# Minibinder designs against ribonuclease Z

The target was ribonuclease Z from a Flavobacteriales bacterium.

Target sequence: MKIEHSENFVIVKKDTNQLENFIISLETKINNQLRDKNMIIDLLDFSELTSDLLKLFLKLIVICQKSNNSFVIVNNHINLNEVSDEMMVVPTIQEAKDIVEMEIIERELGM

Starting binder sequence: DEEREFRKEIAEFILEVLEALRDLNEEIEDEEREEYIAEFKEILKEIRKEWRKYNKGIDINSEEYEEAFEEIFEEYQDVKSVIEELIEELENQ

Folding the sequences together gives this model.
């Protein structure tokens, strides 16, 4: 996996790893090196992503929710109508950055 | 590509409203102003929730999507205008 650090978030890109191995590694990092970070998960290279596979991220979403951090998934192949309401999936990295910035301000305002 | 521009436009507008509200919240210590900000926070939160829910149920290339965006954009524009007027009044005191 490739990790890009920014002031308000980190972007984690899935590379050649199998999805299940990616999620295990991501969970380990979220609990350690990436603790308390707003997360953008770049899945743009994963054209086989389905709503069932997205459910594998639910545990990680809960971890970030408990620490008041954003968790935004980036993929432009999935049908958004099939994505559950508790998941934030957007088609571009820029939209993910915008969502994270929105959520930071909303948390500052008690929203 | 047209869809991408609409989504970018609504996202940028939401950010502009949130930034204006944050500026207002930082400048206010008056109890009445805090009540106005609390009201605007709830309105903006509901509009954002409805946009997400509505957007998931509509084909992004449809006329229905374009109409929903226009309506939501007008709602946000109205809220932003009220917030900006309030900030200007506070700065002129």

All structures and binding outcomes here were predicted computationally rather than measured.

## 1. R4T

Binder Arg4, in helix 1, had no lasting target contact. The R4T variant, set against the starting sequence, was predicted to bind more strongly and became the parent sequence. Thr4 made no lasting contact either, but binder Arg7 now leaned against target Pro91, so the benefit may have been indirect.

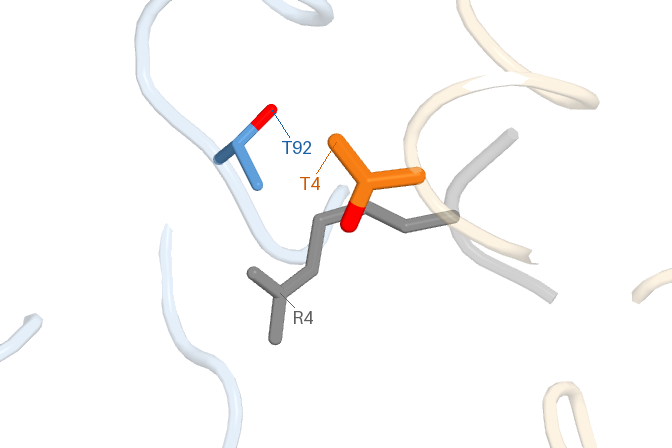
R4T near target Thr92, with old side chains gray, new ones orange and target residues blue. The close-ups each come from a single predicted structure, whose polar contacts are dashed; the discussion ignores those that don't recur across predictions.

## 2. L15M/L18M

In binder helix 1, Leu15 rested against target Glu101 and Met102, and Leu18 against Met102, Ile105, Glu106 and Met111. Following L15M/L18M, predicted binding was far weaker than for the parent sequence. The model could not place the binder reliably. Flexible methionines may have fitted this largely hydrophobic patch less firmly than branched leucines, though neither mutation was tried alone.

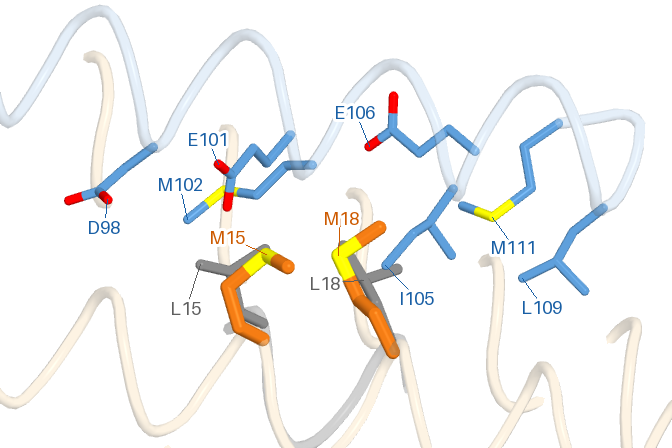
L15M/L18M with target Glu101, Met102, Ile105, Glu106 and Met111.

## 3. A11F/K45Y/R48N

Binder Ala11, in helix 1, lay against target Asp98. In helix 2, Lys45 grazed target Met111, while Arg48 met Met102 and formed a salt bridge with Glu106. Together, the mutations greatly destabilized the modelled complex. Phe11 reached target Glu95, Ile99 and Met102, but Tyr45 and Asn48 held no contacts, and binder Lys41 and Arg52 lost packing. Losing the salt bridge and crowding position 11 were both plausible causes.

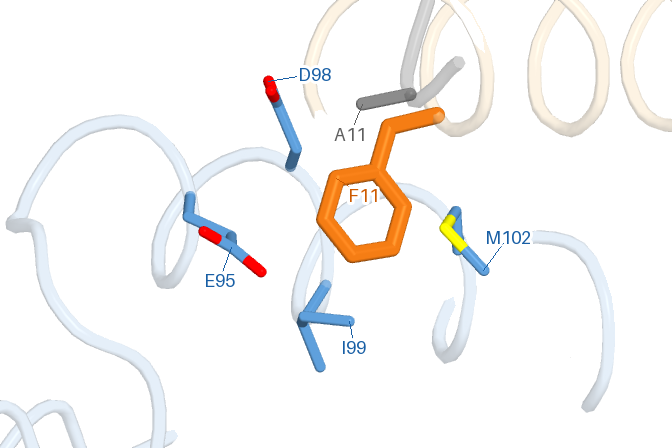
A11F with target Glu95, Asp98, Ile99 and Met102.

## 4. R52Y

Binder Arg52, in helix 2, hydrogen-bonded to the target backbone at Asp85 and Met87 and lay against Met88. By the model's reckoning, R52Y bound about as well as the parent sequence, which was retained. Tyr52 preserved the Met87 bond and Met88 packing, suggesting that a large hydrogen-bond donor could serve here without a positive charge.

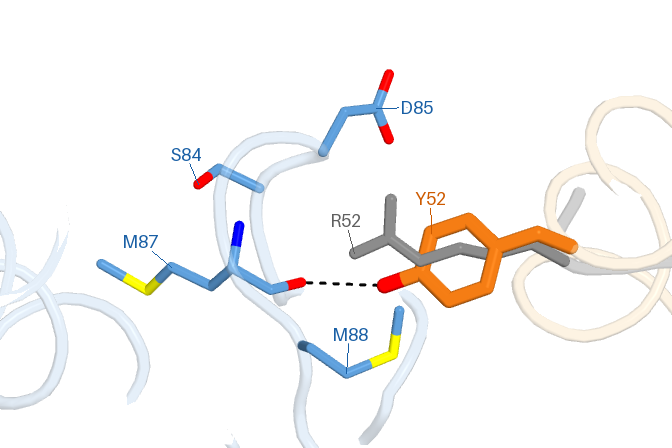
R52Y with target Asp85, Met87 and Met88.

## 5. R7W/A11L/L15Q

Along binder helix 1, Arg7 touched target Pro91 and formed a salt bridge with Glu95, Ala11 met Asp98, and Leu15 met Glu101 and Met102. Set against the parent sequence, this variant was a weaker predicted binder. None of the new side chains held a contact, and the binder shifted, taking its Ile14 and Leu18 off target Met102. Lost charge pairing, added bulk and greater polarity could each have unseated the helix.

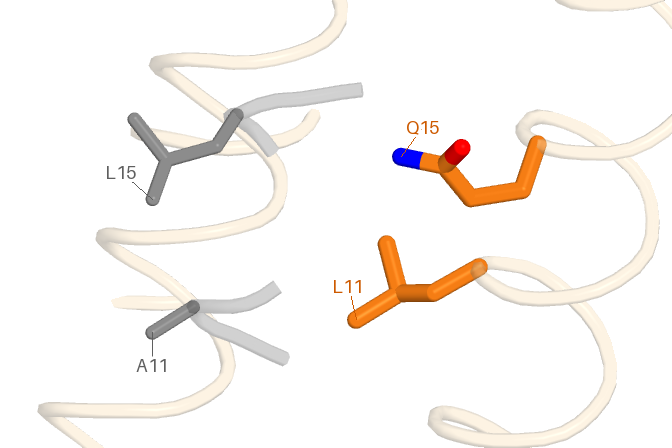
L15Q and A11L, with the old binder overlaid on the new pose and no target residue close enough to draw.

## 6. E2L/L15I/R22K

In binder helix 1, Glu2 had no lasting target contact, Leu15 met target Glu101 and Met102, and Arg22 touched Ile105 and paired with Glu108. Following these mutations, the binder was expected to bind more tightly, and it became the parent sequence. Leu2 stayed off the target, Ile15 kept both contacts, and Lys22 kept only the salt bridge. The contacts did not explain the gain.

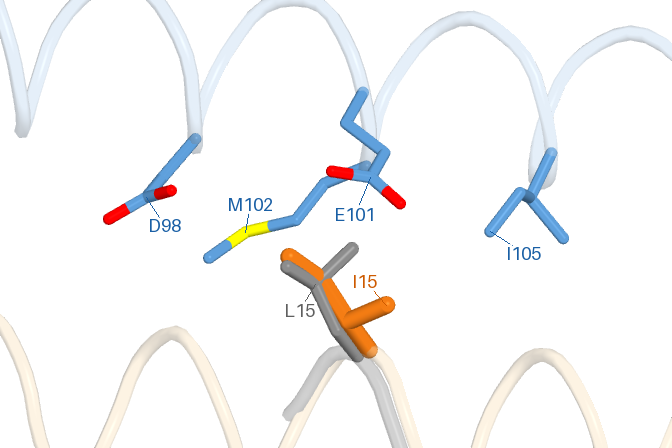
L15I with target Asp98, Glu101, Met102 and Ile105.

## 7. K22R

Binder Lys22 formed a salt bridge with target Glu108. Restoring arginine left the modelled complex about as stable, and the parent sequence kept lysine. Arg22 made the same bridge, so either positive side chain appeared adequate, and the previous gain probably came from E2L, L15I or both.

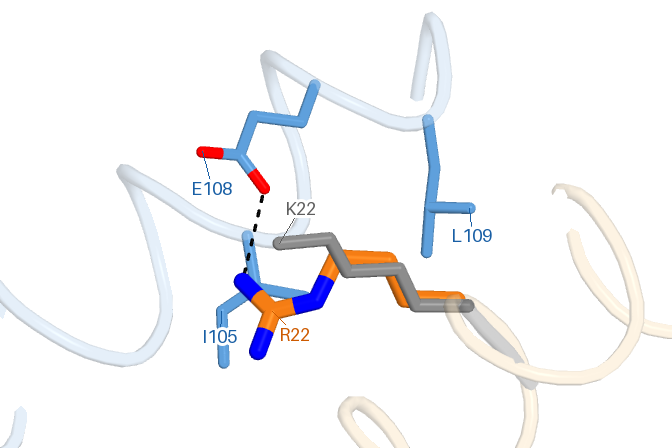
K22R with target Ile105, Glu108 and Leu109.

## 8. A11R/R48Y

Binder Ala11 sat against target Asp98, while Arg48 touched Met102 and paired with Glu106. By the model's reckoning, A11R/R48Y bound far more weakly than the parent sequence. Arg11 formed salt bridges with target Glu95 and Asp98, but Tyr48 kept only Met102. Binder Arg7 also lost its packing against Glu95, and Arg52 its bond to Met87. The new bridges apparently could not offset the disruption of established contacts.

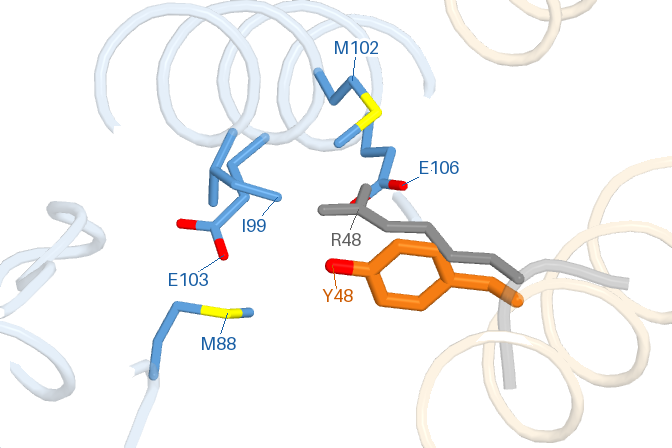
R48Y with target Met102, Glu103 and Glu106.

## 9. K8Q/A11G

In binder helix 1, Lys8 had no lasting target contact and Ala11 lay against target Asp98. The K8Q/A11G variant, set against the parent sequence, was a stronger predicted binder and replaced it. Gln8 brushed target Gln94 and Asp98, Gly11 brushed Asp98 and Met102, and binder Ile15 lost Met102. Glycine usually costs helix stability but may have allowed a closer fit, although its effect was not separated from that of Gln8.

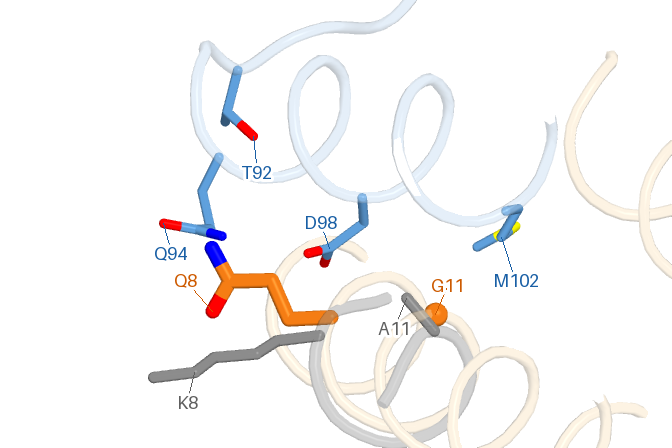
K8Q/A11G with target Gln94, Asp98 and Met102.

## 10. R52D

Binder Arg52 bonded to the target backbone at Asp85 and Met87 and rested on Met88. Following R52D, predicted binding was weaker than for the parent sequence. Asp52 held no contact, and binder Arg48 lost target Met102. Unlike arginine or tyrosine, aspartate is short and cannot donate side-chain hydrogen bonds, and its charge probably suited this acidic loop poorly.

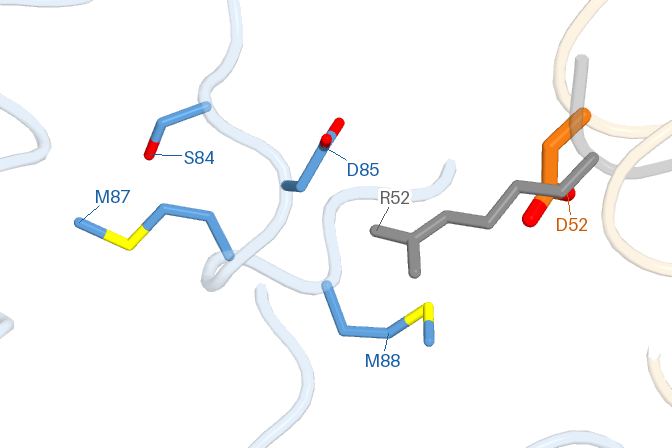
R52D with target Asp85, Met87 and Met88.

## 11. E12V/K22E/R52H

Binder Glu12, in helix 1, grazed target Asp98, Lys22 paired with Glu108, and Arg52 engaged Asp85, Met87 and Met88. The combination greatly destabilized the predicted complex. Val12 still grazed Asp98, Glu22 put a negative charge beside Glu108, and His52 kept Met88 without the backbone bonds. Repulsion and lost hydrogen bonds were likely costs, but valine could also have contributed.

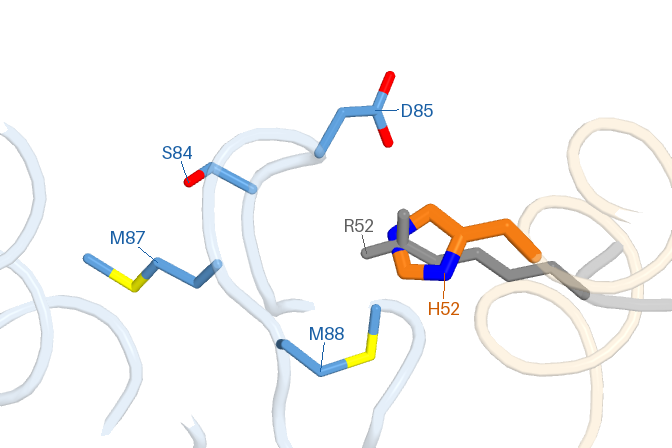
R52H with target Asp85, Met87 and Met88.

## 12. G11F/E12V/L44Q

Binder Gly11 lightly touched target Asp98 and Met102, Glu12 grazed Asp98, and Leu44, in helix 2, grazed Met111. By the model's reckoning, this variant bound far more weakly than the parent sequence. Phe11 pressed against target Asp98, Ile99 and Met102, Val12 lost contact, and Gln44 hydrogen-bonded to Glu106. Binder Arg52 lost its backbone bonds. Bulk at position 11 again accompanied a loss, perhaps by prying the proteins apart, but was never tested alone.

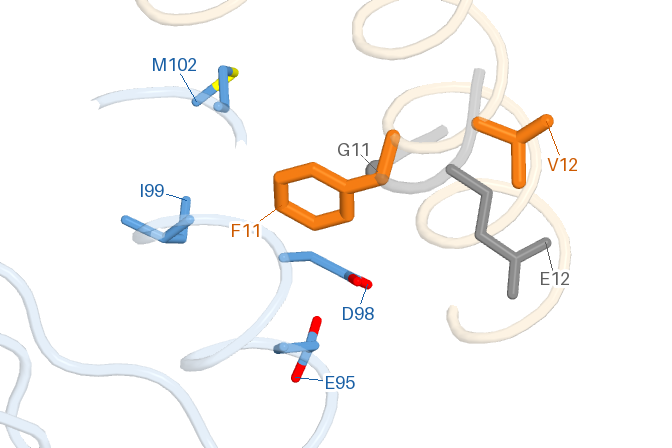
G11F/E12V with target Asp98, Ile99 and Met102.

## 13. D59N

Binder Asp59, in a loop, had no lasting target contact. Set against the parent sequence, D59N was a roughly equivalent predicted binder and was not kept. Asn59 also stayed clear, although binder Lys56 gained a hydrogen bond to the backbone of target Ser84. Charge at position 59 seemed to matter little.

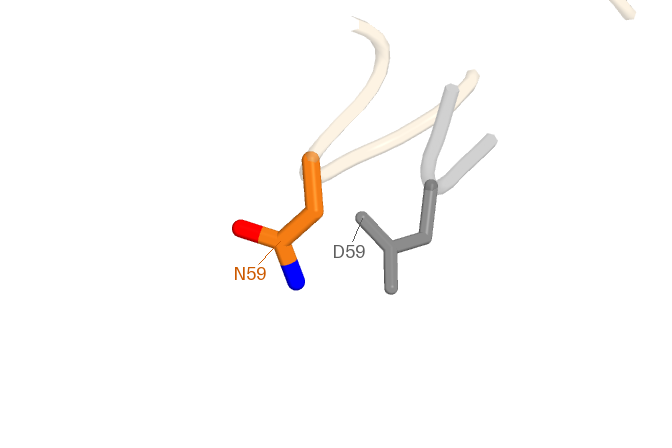
D59N, with no target residue close enough to draw.

## 14. E12L

Binder Glu12 made only glancing contact with target Asp98. Following E12L, the binder was expected to bind far less tightly than the parent sequence. Leu12 grazed the same residue, and the backbone of binder Lys56 gained a hydrogen bond to target Asn81. These contacts did not account for the loss, which raised the possibility that E12V had also hurt designs 11 and 12.

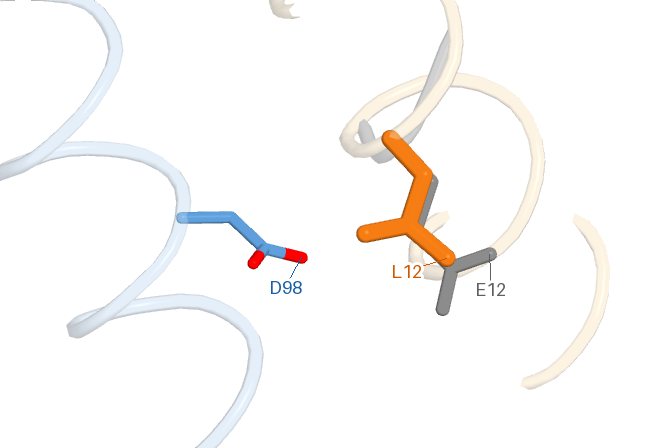
E12L with target Asp98.

## 15. L18F/K56R/I58L

Binder Leu18 lay against target Met102, Ile105, Glu106 and Met111. Lys56, in helix 2, bonded to the backbone of target Val83 and paired with Asp85, while binder loop residue Ile58 grazed Asn81. The mutations greatly destabilized the modelled complex. Phe18 and Arg56 kept their predecessors' partners, Arg56 added target Leu80, Asn81 and Ser84, and Leu58 lost contact. Binder Arg7 lost its packing against Pro91 and Glu95, so added bulk may have improved some contacts at the expense of the overall fit.

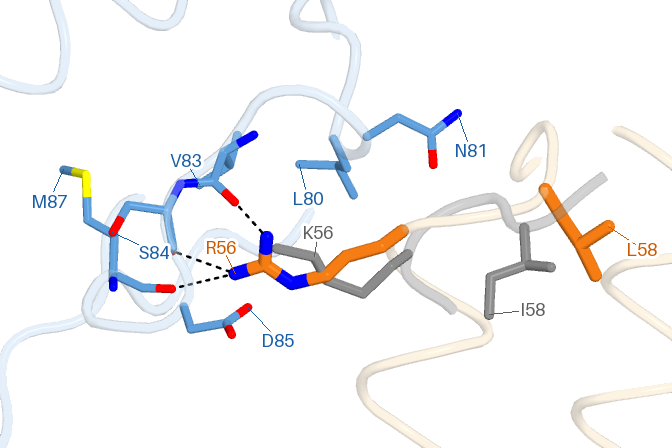
K56R/I58L with target Leu80, Asn81, Val83, Ser84 and Asp85.

## 16. E12Y/L18Q/L21M

In binder helix 1, Glu12 grazed target Asp98, Leu18 occupied the patch around Met102 and Ile105, and Leu21 rested on Leu109. By the model's reckoning, this variant bound far more weakly than the parent sequence. The binder shifted: Tyr12 still grazed Asp98, Gln18 lost Glu106 and Met111, and Met21 only skimmed Leu109. Poorer hydrophobic packing probably contributed, and replacing Glu12 may have too.

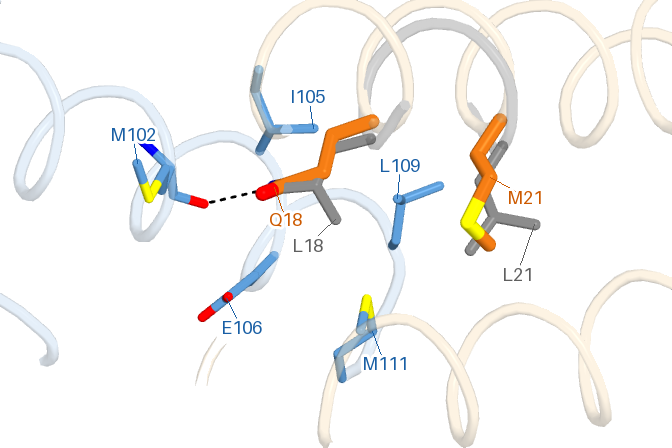
L18Q/L21M with target Met102, Ile105, Glu106, Leu109 and Met111.

## 17. E12D

Binder Glu12 lightly touched target Asp98. Set against the parent sequence, E12D was a weaker predicted binder. Asp12 placed its negative charge near Asp98, while binder Ile15 regained target Met102. Repulsion could not explain the loss with neutral leucine, so glutamate may have offered a combination of length, polarity and helix preference that neither replacement matched.

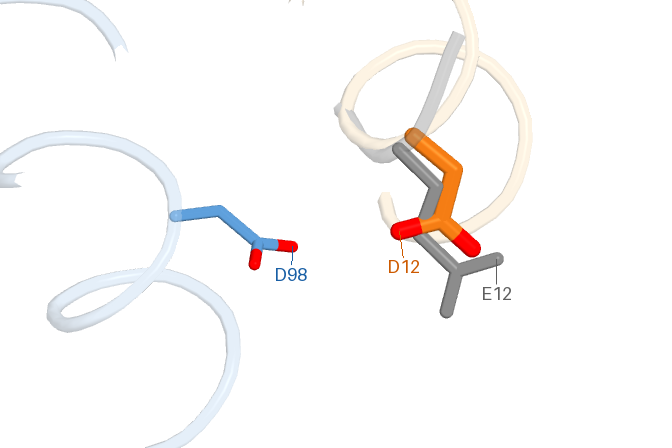
E12D with target Asp98.

## The final design and what the target favors

Design 9 was the best overall. It carried E2L/R4T/K8Q/A11G/L15I/R22K, had a confidently modelled interface and was predicted to bind far better than the starting sequence.

Final binder sequence: DLETEFRQEIGEFIIEVLEALKDLNEEIEDEEREEYIAEFKEILKEIRKEWRKYNKGIDINSEEYEEAFEEIFEEYQDVKSVIEELIEELENQ

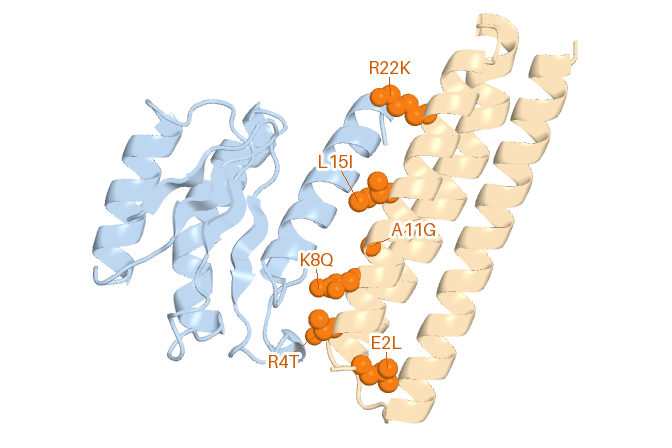
The final complex, with the target pale blue, the binder pale orange and side chains that differ from the start as orange spheres.

The predictions favored aliphatic side chains along binder helix 1: Ile14 against target Met102, Ile15 against Asp98 and Glu101, Leu18 among Met102, Ile105, Glu106 and Met111, and Leu21 against Leu109. Position 11 fared best when small, with glycine accompanied by Gln8.

Around this core, they favored positive binder residues facing target acids: Arg7 with Glu95, lysine or arginine at 22 with Glu108, Arg48 with Glu106, and Lys56 with Asp85. Hydrogen bonds to the target backbone came from binder Lys41 at Leu109, Lys56 at Val83, and position 52 at Met87, where arginine or tyrosine served.

The clearest changes to avoid were aspartate at binder position 52 and leucine or aspartate in place of Glu12, despite its slight contact. Bulk at 11, a negative charge at 22, and replacement of Leu18 or Arg48 were also disfavored, though only in combinations. Added contacts did not reliably improve predicted binding, and the gains came from modest changes to helix 1 that left the main anchors in place.